Designing a minibinder for ribulose-phosphate 3-epimerase

Our target is ribulose-phosphate 3-epimerase from Candidatus Dojkabacteria bacterium: MIKISPAILVSSESEIDKQLENYTKIFDQIDIDINVDGDDFEGKVTLDIQKVISDVIPFSDTSFSFHLMVSKPIELINKIEQSELASRIYYIIHQEAHYQEVIEKINPRNLGICIKAESRLKDIDFYKQFKEVQLMTIETGKQGNPFKPEILERVEWLRNEGYEGIVSLDGSINLNTASLVKDFDVNRVSVGSFFSNAEDVNLNKQKLELALNM

Our starting binder is: SPLSEEQLEIIVEYLVYLVRRARARARGEPPPPPAAGDGDDDPSSARVLEVFARQLAESGQAPEVERRVRERV

Folding the sequences together gives this model.
């Protein structure tokens, strides 16, 4: 069964408390996407990480994954682990980022590693150390970028090379792309606008579950 | 039932990607990302092609997809 996690996109102007309240009633796991460095990593948006922390703290019965789309994830991880969220957060970091400091602090058996659509694969032994490999299915930097079907080759490659961990997809997951994905050995999808634009999130969850698993 | 416009375009883009990858190989260039293997015989590409070919056969839309690919390559 392919698991579904809603993704909340965080920016300096985001008010995520309403999404959190709504999603925690429906989902057991929620992804928080922290994308403040942008494609050029020049820091176009200032992140108030303390507000994000305070917004998440009340939801102790929900599992949270923080997808850190930043060049220096260790800086955010240190702040989060110095807060009341300490030991409550699962981190997904990028292979394109300064990941080595994170691996020194957190055993990669407890980390996800994410790869951008435009980046080349590393050797399989790099991925085998991680609990989860997350594959971006869209190019970064543009909202509404189309789903890239060649990413499905990476799912097949991971499995053919013996990766036994969690494989997840992030980007442009909807009813149409779900029906194309269902025949591949994927464990989890991270879903943004299909839920954030929904009039009825629970109904859309039910529809997406059918498209992925029937 | 027929594949949606979005689904058809995704399959078309994959086939165009495969043609472009084959042309790069003929020129002695490395494959573009996100290629998983060194060549066109990669089991990963064969599996994706197999899945998409089955979906096209079930919907009867292979001729339309072939036409769109031909126009772009």
């Amino acid at each position: 069964m392919i698991k579904i996690s809603p993704a909340i996109l965080v920016s300096s102007e985001s008010e995520i408390d309403k999404q959190l309240e709504n999603y925690t009633k429906i989902f057991d796991q929620i992804d928080i996407d922290i994308n403040v460095d942008g494609d050029d990593f020049e820091g176009k948006v200032t992140l108030d990480i303390q507000k994000v922390i305070s917004d998440v703290i009340p939801f102790s019965d929900t599992s949270f994954s923080f997808h850190l789309m930043v060049s220096k994830p260790i800086e955010l991880i240190n702040k989060i682990e110095q807060s009341e969220l300490a030991s409550r957060i699962y981190y997904i970091i990028h292979q394109e980022a300064h990941y080595q400091e994170v691996i020194e602090k957190i055993n990669p058996r407890n980390l996800g590693i994410c790869i951008k659509a435009e980046s080349r694969l590393k050797d399989i032994d790099f991925y085998k150390q991680f609990k989860e490999v997350q594959l971006m299915t869209i190019e970064t930097g543009k909202q509404g970028n189309p789903f890239k079907p060649e990413i499905l080759e990476r799912v097949e490659w991971l499995r053919n090379e013996g990766y036994e961990g969690i494989v997840s997809l992030d980007g442009s997951i909807n009813l149409n792309t779900a029906s194309l994905v269902k025949d591949f050995d994927v464990n989890r999808v991270s879903v943004g606008s299909f839920f954030s634009n929904a009039e009825d999130v629970n109904l859309n969850k039910q529809k997406l579950e059918l498209a992925l698993n029937m | 039932s027929p594949l949606s416009e979005e689904q058809l375009e995704i399959i078309v883009e994959y086939l165009v990607y495969l043609v472009r990858r084959a042309r790069a190989r003929a020129r002695g260039e490395p494959p573009p990302p996100p290629a998983a293997g060194d060549g066109d015989d990669d089991p990963s590409s064969a599996r994706v092609l197999e899945v998409f070919a089955r979906q096209l056969a079930e919907s009867g839309q292979a001729p339309e997809v072939e036409r769109r690919v031909r126009e772009r390559v």

Every structure and outcome here comes from computer predictions of the interface, and none is measured.

1. Phenylalanine in place of the binder's Ile10: by prediction, probably a far worse binder. Isoleucine, in helix 1, rests against target Phe147, Pro149 and Leu180. The ring keeps these partners and adds Thr177, but binder Glu6 and Gln7 each lose a hydrogen bond. Its bulk may displace the start of the helix, outweighing new contacts on helix 2.

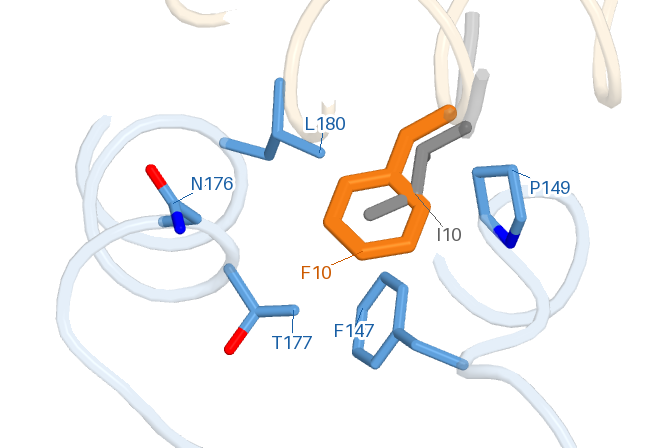
Phenylalanine (orange) in place of Ile10 (gray), with target Phe147, Pro149, Thr177 and Leu180 in blue. Dashes in these pictures mark polar contacts in a single prediction; some don't hold up in repeat predictions, and the text doesn't count them.

2. Against the target, the candidate with threonine in place of Glu6 is predicted to perform on par with the baseline, our best design so far. This helix 1 position still touches target Asn176 but stops hydrogen bonding to it and to Asn174, so those bonds seem dispensable. As with any tie, the baseline stays.

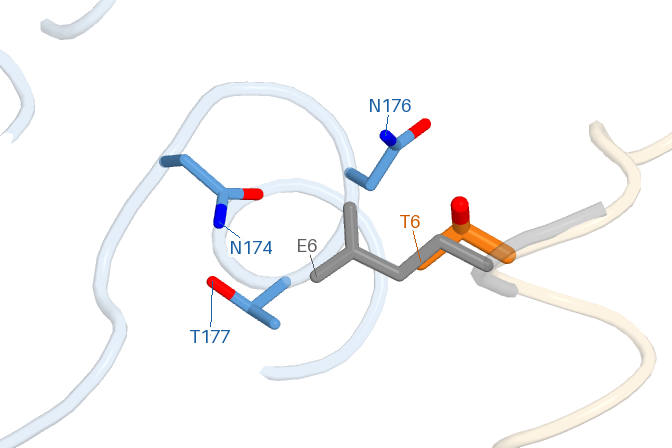
Threonine in place of Glu6, near target Asn174 and Asn176.

3. Serine in place of Glu13 is expected to improve binding. The glutamate, in helix 1, has no stable partner, and serine only grazes target Pro149, so contacts explain little. Removing a negative charge may help beside the target's acidic Glu150 and Glu153. We carry Ser13 forward.

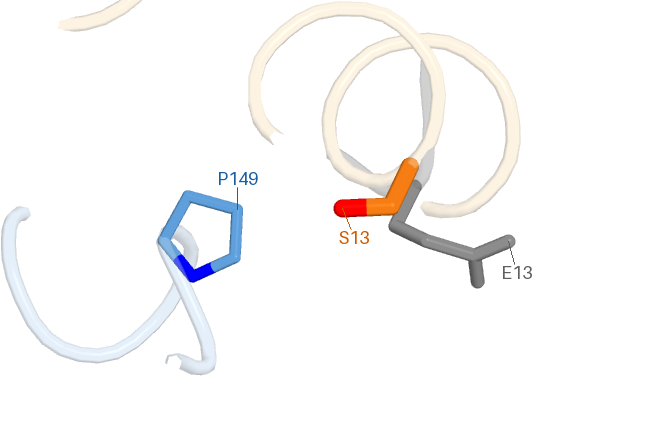
Serine in place of Glu13, beside target Pro149.

4. Now take leucine in place of Glu6, aspartate in place of Leu18 and lysine in place of Arg47: our calculations indicate that they strongly disfavor complex formation. The binder cannot be placed reliably, so we have no new contacts to read. Leu18 brushes target Glu153, which might repel an aspartate, and Arg47 hydrogen bonds to the backbone of target Asp183, but we cannot single out one swap.

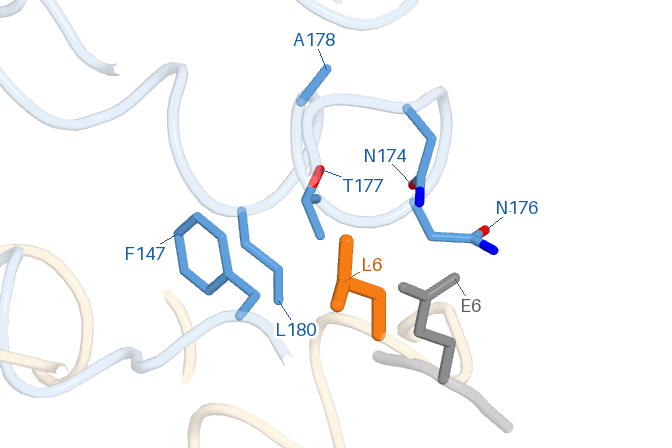
Leucine in place of Glu6, overlaid on the baseline pose near target Asn174 and Asn176.

5. Bottom line on asparagine in place of Ile10: predicted binding is essentially unaffected. It keeps target Pro149 but lets go of Phe147 and Leu180, while hydrogen bonds appear elsewhere and may compensate. Set beside phenylalanine, this suggests that position 10 tolerates polarity better than bulk.

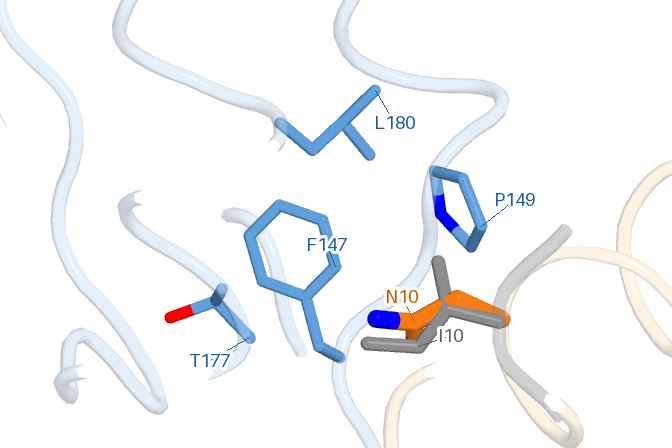
Asparagine in place of Ile10, with target Phe147, Pro149 and Leu180.

6. Leucine in place of Tyr17, asparagine in place of Arg47 and tryptophan in place of Val48: as modelled, probably a much worse binder. No trustworthy arrangement of the complex emerges. In the baseline, Val48 on helix 2 nestles among target Leu152, Glu153 and Phe184, where tryptophan may not fit. But Tyr17 and Arg47 touch target Glu150 and Glu156 respectively, so their replacement could matter too.

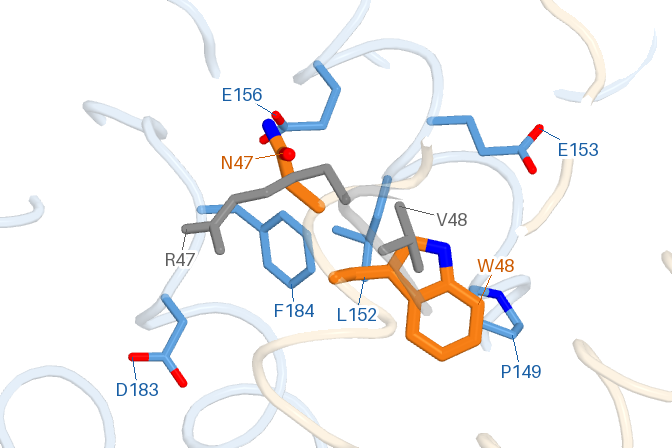
Tryptophan in place of Val48 and asparagine in place of Arg47, overlaid on the baseline pose near target Leu152, Glu156 and Phe184.

7. The candidate with glutamate in place of Asp38 performs about as well as the baseline in the predictions. From the binder's long loop, aspartate touches target Leu121 and forms a salt bridge with Arg154. Glutamate holds neither, which suggests that this bridge adds little, or that a new backbone bond from binder Pro34 to target Arg154 replaces it.

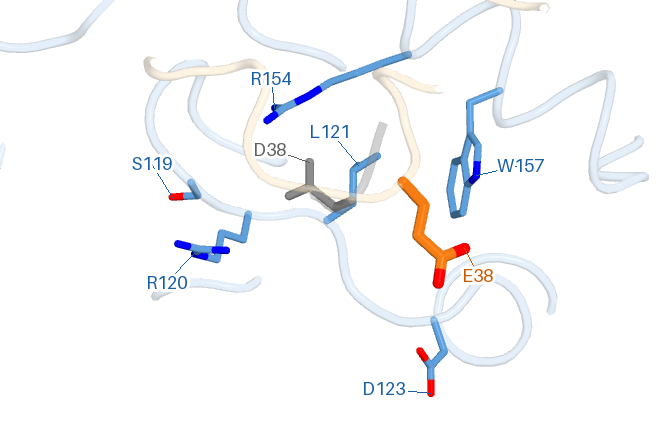
Glutamate in place of Asp38, near target Leu121 and Arg154.

8. Alanine in place of Ser44 is expected to leave binding as it is. Both sit against target Glu153 from helix 2, but only serine hydrogen bonds to the backbone of target Trp157. The hydroxyl may be about as well satisfied by water.

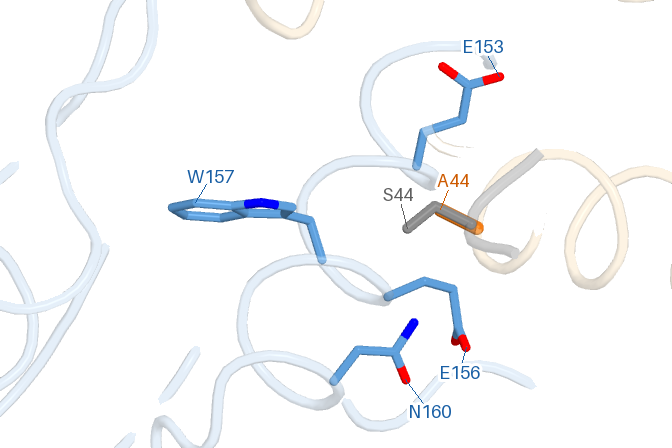
Alanine in place of Ser44, beside target Glu153 and Trp157.

9. Our calculations indicate that histidine in place of Gln55 favors complex formation. This helix 2 position trades a hydrogen bond to target Asp183 for contact with Leu180. The ring plausibly helps cover a hydrophobic side chain that binder Ile10 and Phe52 also touch. His55 joins the baseline.

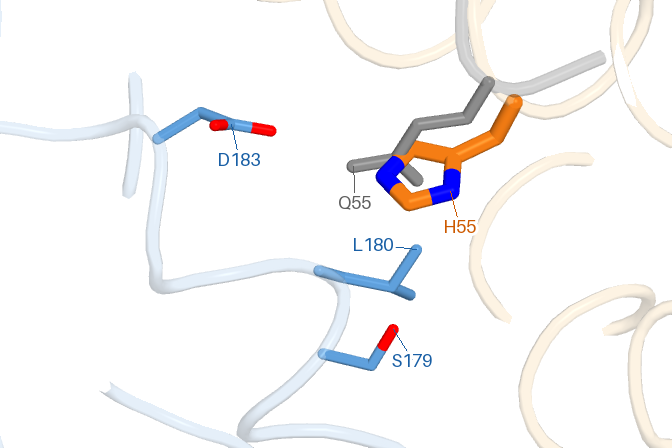
Histidine in place of Gln55, with target Leu180 and Asp183.

10. Bottom line on alanine in place of Ser44, now alongside His55: predicted binding is again about the same. Here serine hydrogen bonds to the backbones of both target Glu153 and Trp157. Alanine gives up both bonds but stays against Glu153, and a new bond to that residue from binder Tyr17 may offset the loss.

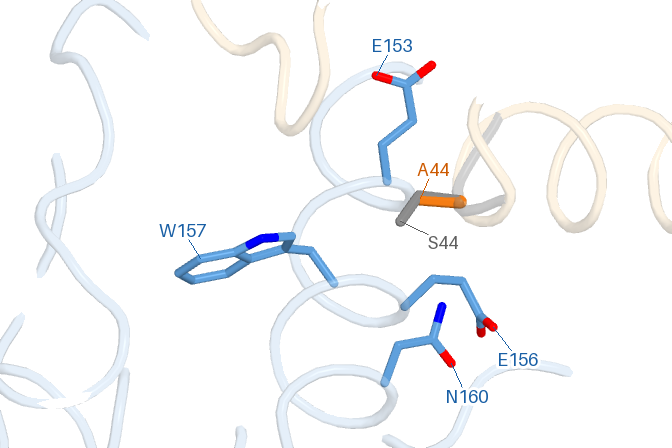
Alanine in place of Ser44, near target Glu153, Glu156 and Trp157.

11. Histidine in place of Tyr14: probably a worse binder, the models say. Either ring, projecting from helix 1, lies against target Pro149, Glu150 and Glu153 and hydrogen bonds to the last. The contacts therefore don't explain the drop, though the larger tyrosine may cover this surface more fully.

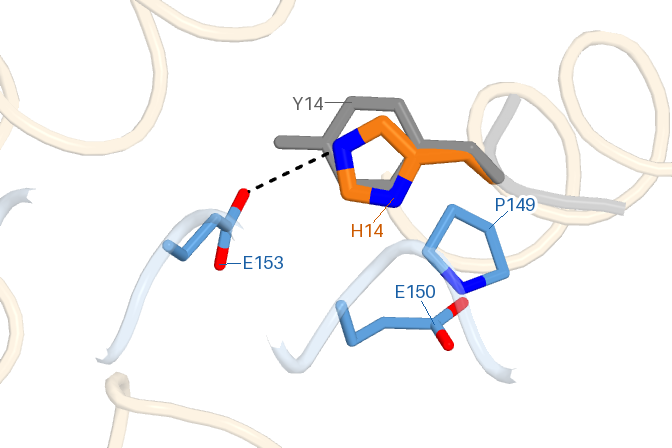
Histidine in place of Tyr14, against target Pro149, Glu150 and Glu153.

12. With aspartate in place of Gln7, leucine in place of Ala35 and isoleucine in place of Val48, the candidate is predicted to perform far worse than the baseline. Its position on the target is uncertain. Gln7 hydrogen bonds to the backbone of target Asn176, and aspartate lacks its donor group. Isoleucine might crowd target Leu152 and Phe184, while Ala35 has only glancing contacts to lose. The three effects cannot be separated.

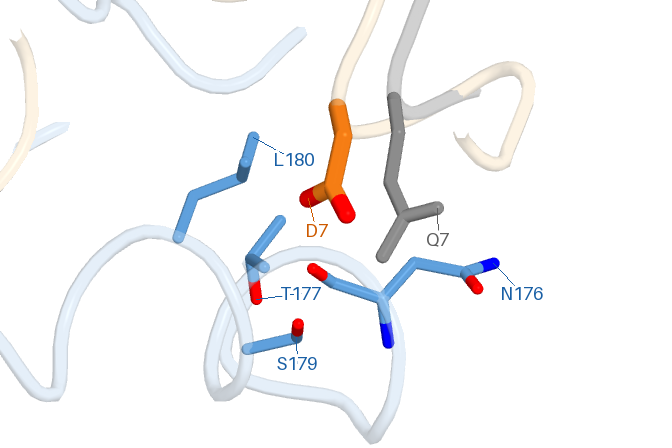
Aspartate in place of Gln7, overlaid on the baseline pose near target Asn176 and Leu180.

13. Arginine in place of Ser4 is expected to make little difference to binding. Just ahead of helix 1, a hydrogen bond to target Asn176 gives way to simple contact. As with Glu6, a single polar bond at this end seems optional.

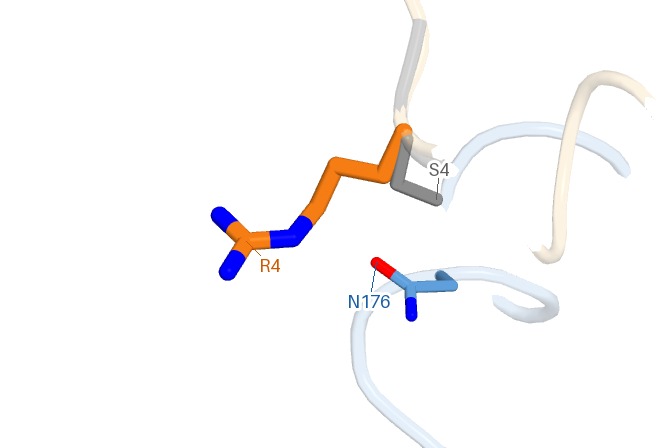
Arginine in place of Ser4, beside target Asn176.

14. For lysine in place of Tyr14, asparagine in place of Leu18 and leucine in place of Ala36, our calculations indicate less favorable complex formation. Lysine keeps tyrosine's neighbors and forms a salt bridge with target Glu153, which position 18 still only skims. Position 36 gains target Leu121 and Arg154 but loses Trp157. Losing tyrosine is a plausible cause, given the histidine result, although the other swaps may contribute.

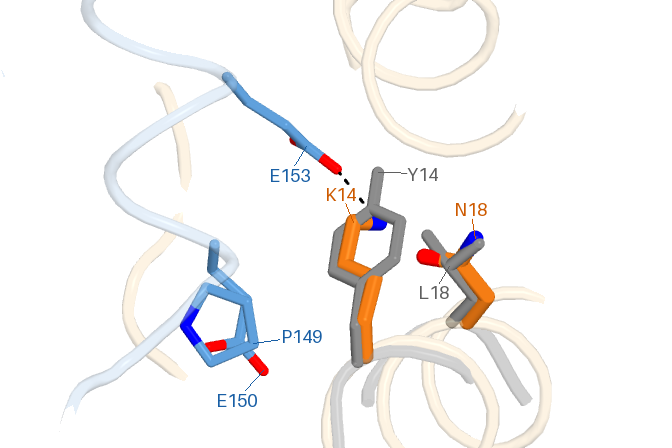
Lysine in place of Tyr14 and asparagine in place of Leu18, with target Pro149, Glu150 and Glu153.

15. Bottom line on glutamate in place of Ala35: no real change in predicted binding. Alanine lightly touches target Leu121 and Arg154, whereas glutamate forms a salt bridge with Arg120. On a loop, the cost of shedding water and fixing a flexible side chain may cancel that attraction.

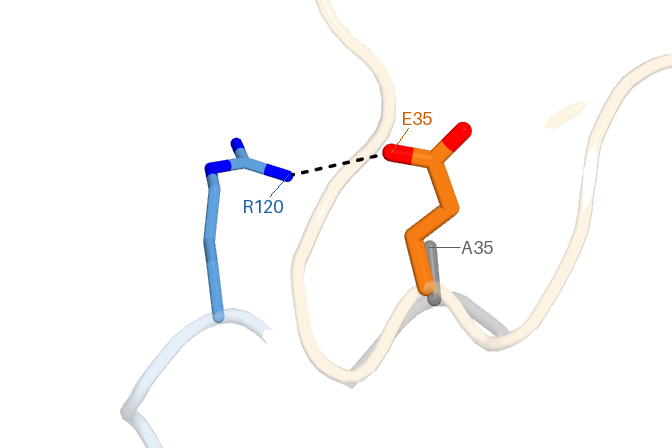
Glutamate in place of Ala35, beside target Arg120.

16. Arginine in place of Glu9, glycine in place of Pro34 and valine in place of Ala36: by prediction, probably a better binder. Valine keeps alanine's contacts with target Glu153 and Trp157 and adds Leu121 and Arg154. Glycine gives up proline's close fit against target Glu150, Ile151 and Arg154, perhaps letting the loop resettle. Position 9 has no lasting contact either way, though arginine makes the binder less negative. We keep all three without knowing which helps.

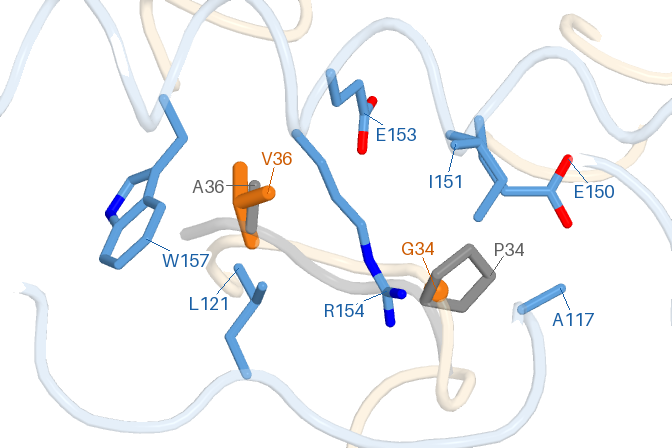
Valine in place of Ala36 and glycine in place of Pro34, near target Leu121, Glu153, Arg154 and Trp157.

17. The candidate with asparagine in place of Asp41, alanine in place of Ser44 and alanine in place of Arg72 is predicted to match the baseline. Positions 41, in the loop, and 72, in helix 3, have no stable target partner before or after. Position 44 again loses its bond to target Trp157, and binder Ser45 loses one to target Glu153, with no evident net cost.

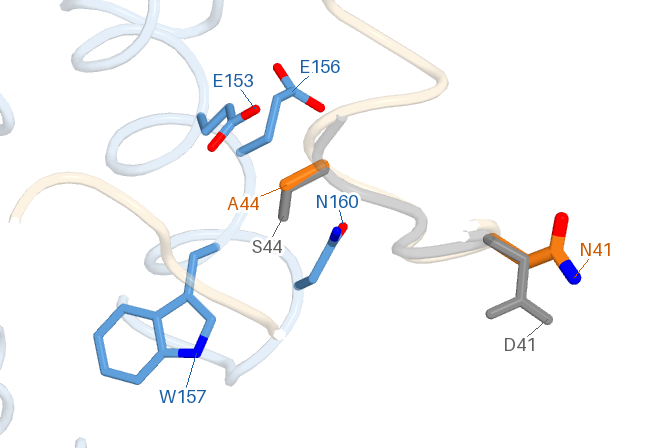
Alanine in place of Ser44 and asparagine in place of Asp41, with target Glu153 and Trp157.

Our best design is therefore candidate 16, which carries Arg9, Ser13, Gly34, Val36 and His55 and is predicted to bind far better than the start: SPLSEEQLRIIVSYLVYLVRRARARARGEPPPPGAVGDGDDDPSSARVLEVFARHLAESGQAPEVERRVRERV

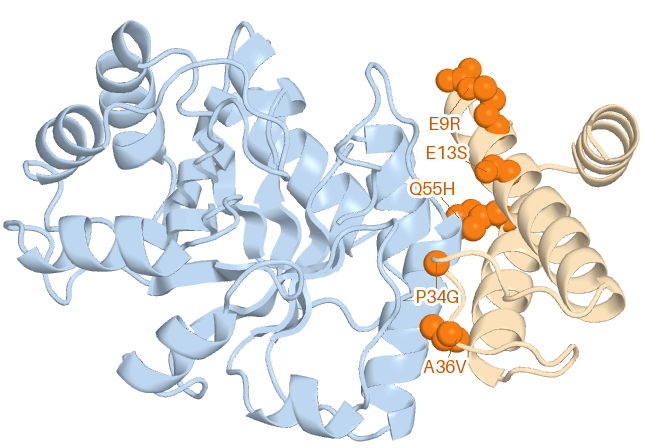
The final complex, with the target pale blue, the binder pale orange and the changed side chains as orange spheres.

So what does this target want? The predictions favor well-fitted cover for its hydrophobic patch of Phe147, Pro149, Leu152, Leu180 and Phe184. The binder supplies that with modest aliphatic side chains at Ile10, Val48 and Val51 and rings at Phe52 and His55, although positions 51 and 52 go untested. Around target Glu153, they favor tyrosine at binder position 14, accompanied by Tyr17 and a salt bridge from Arg21, and a small neutral residue over glutamate at 13. In the loop, the favored combination has glycine at 34 and a compact hydrophobic residue at 36, reaching both target Leu121 and Trp157.

The predictions argue against a bulky ring at binder position 10 and against replacing Tyr14. They also suggest caution in enlarging Val48 or putting aspartate at 7 or 18, though those swaps appear only in combinations. Individual polar bonds from positions 4, 6, 35, 38 and 44 make little difference to predicted binding.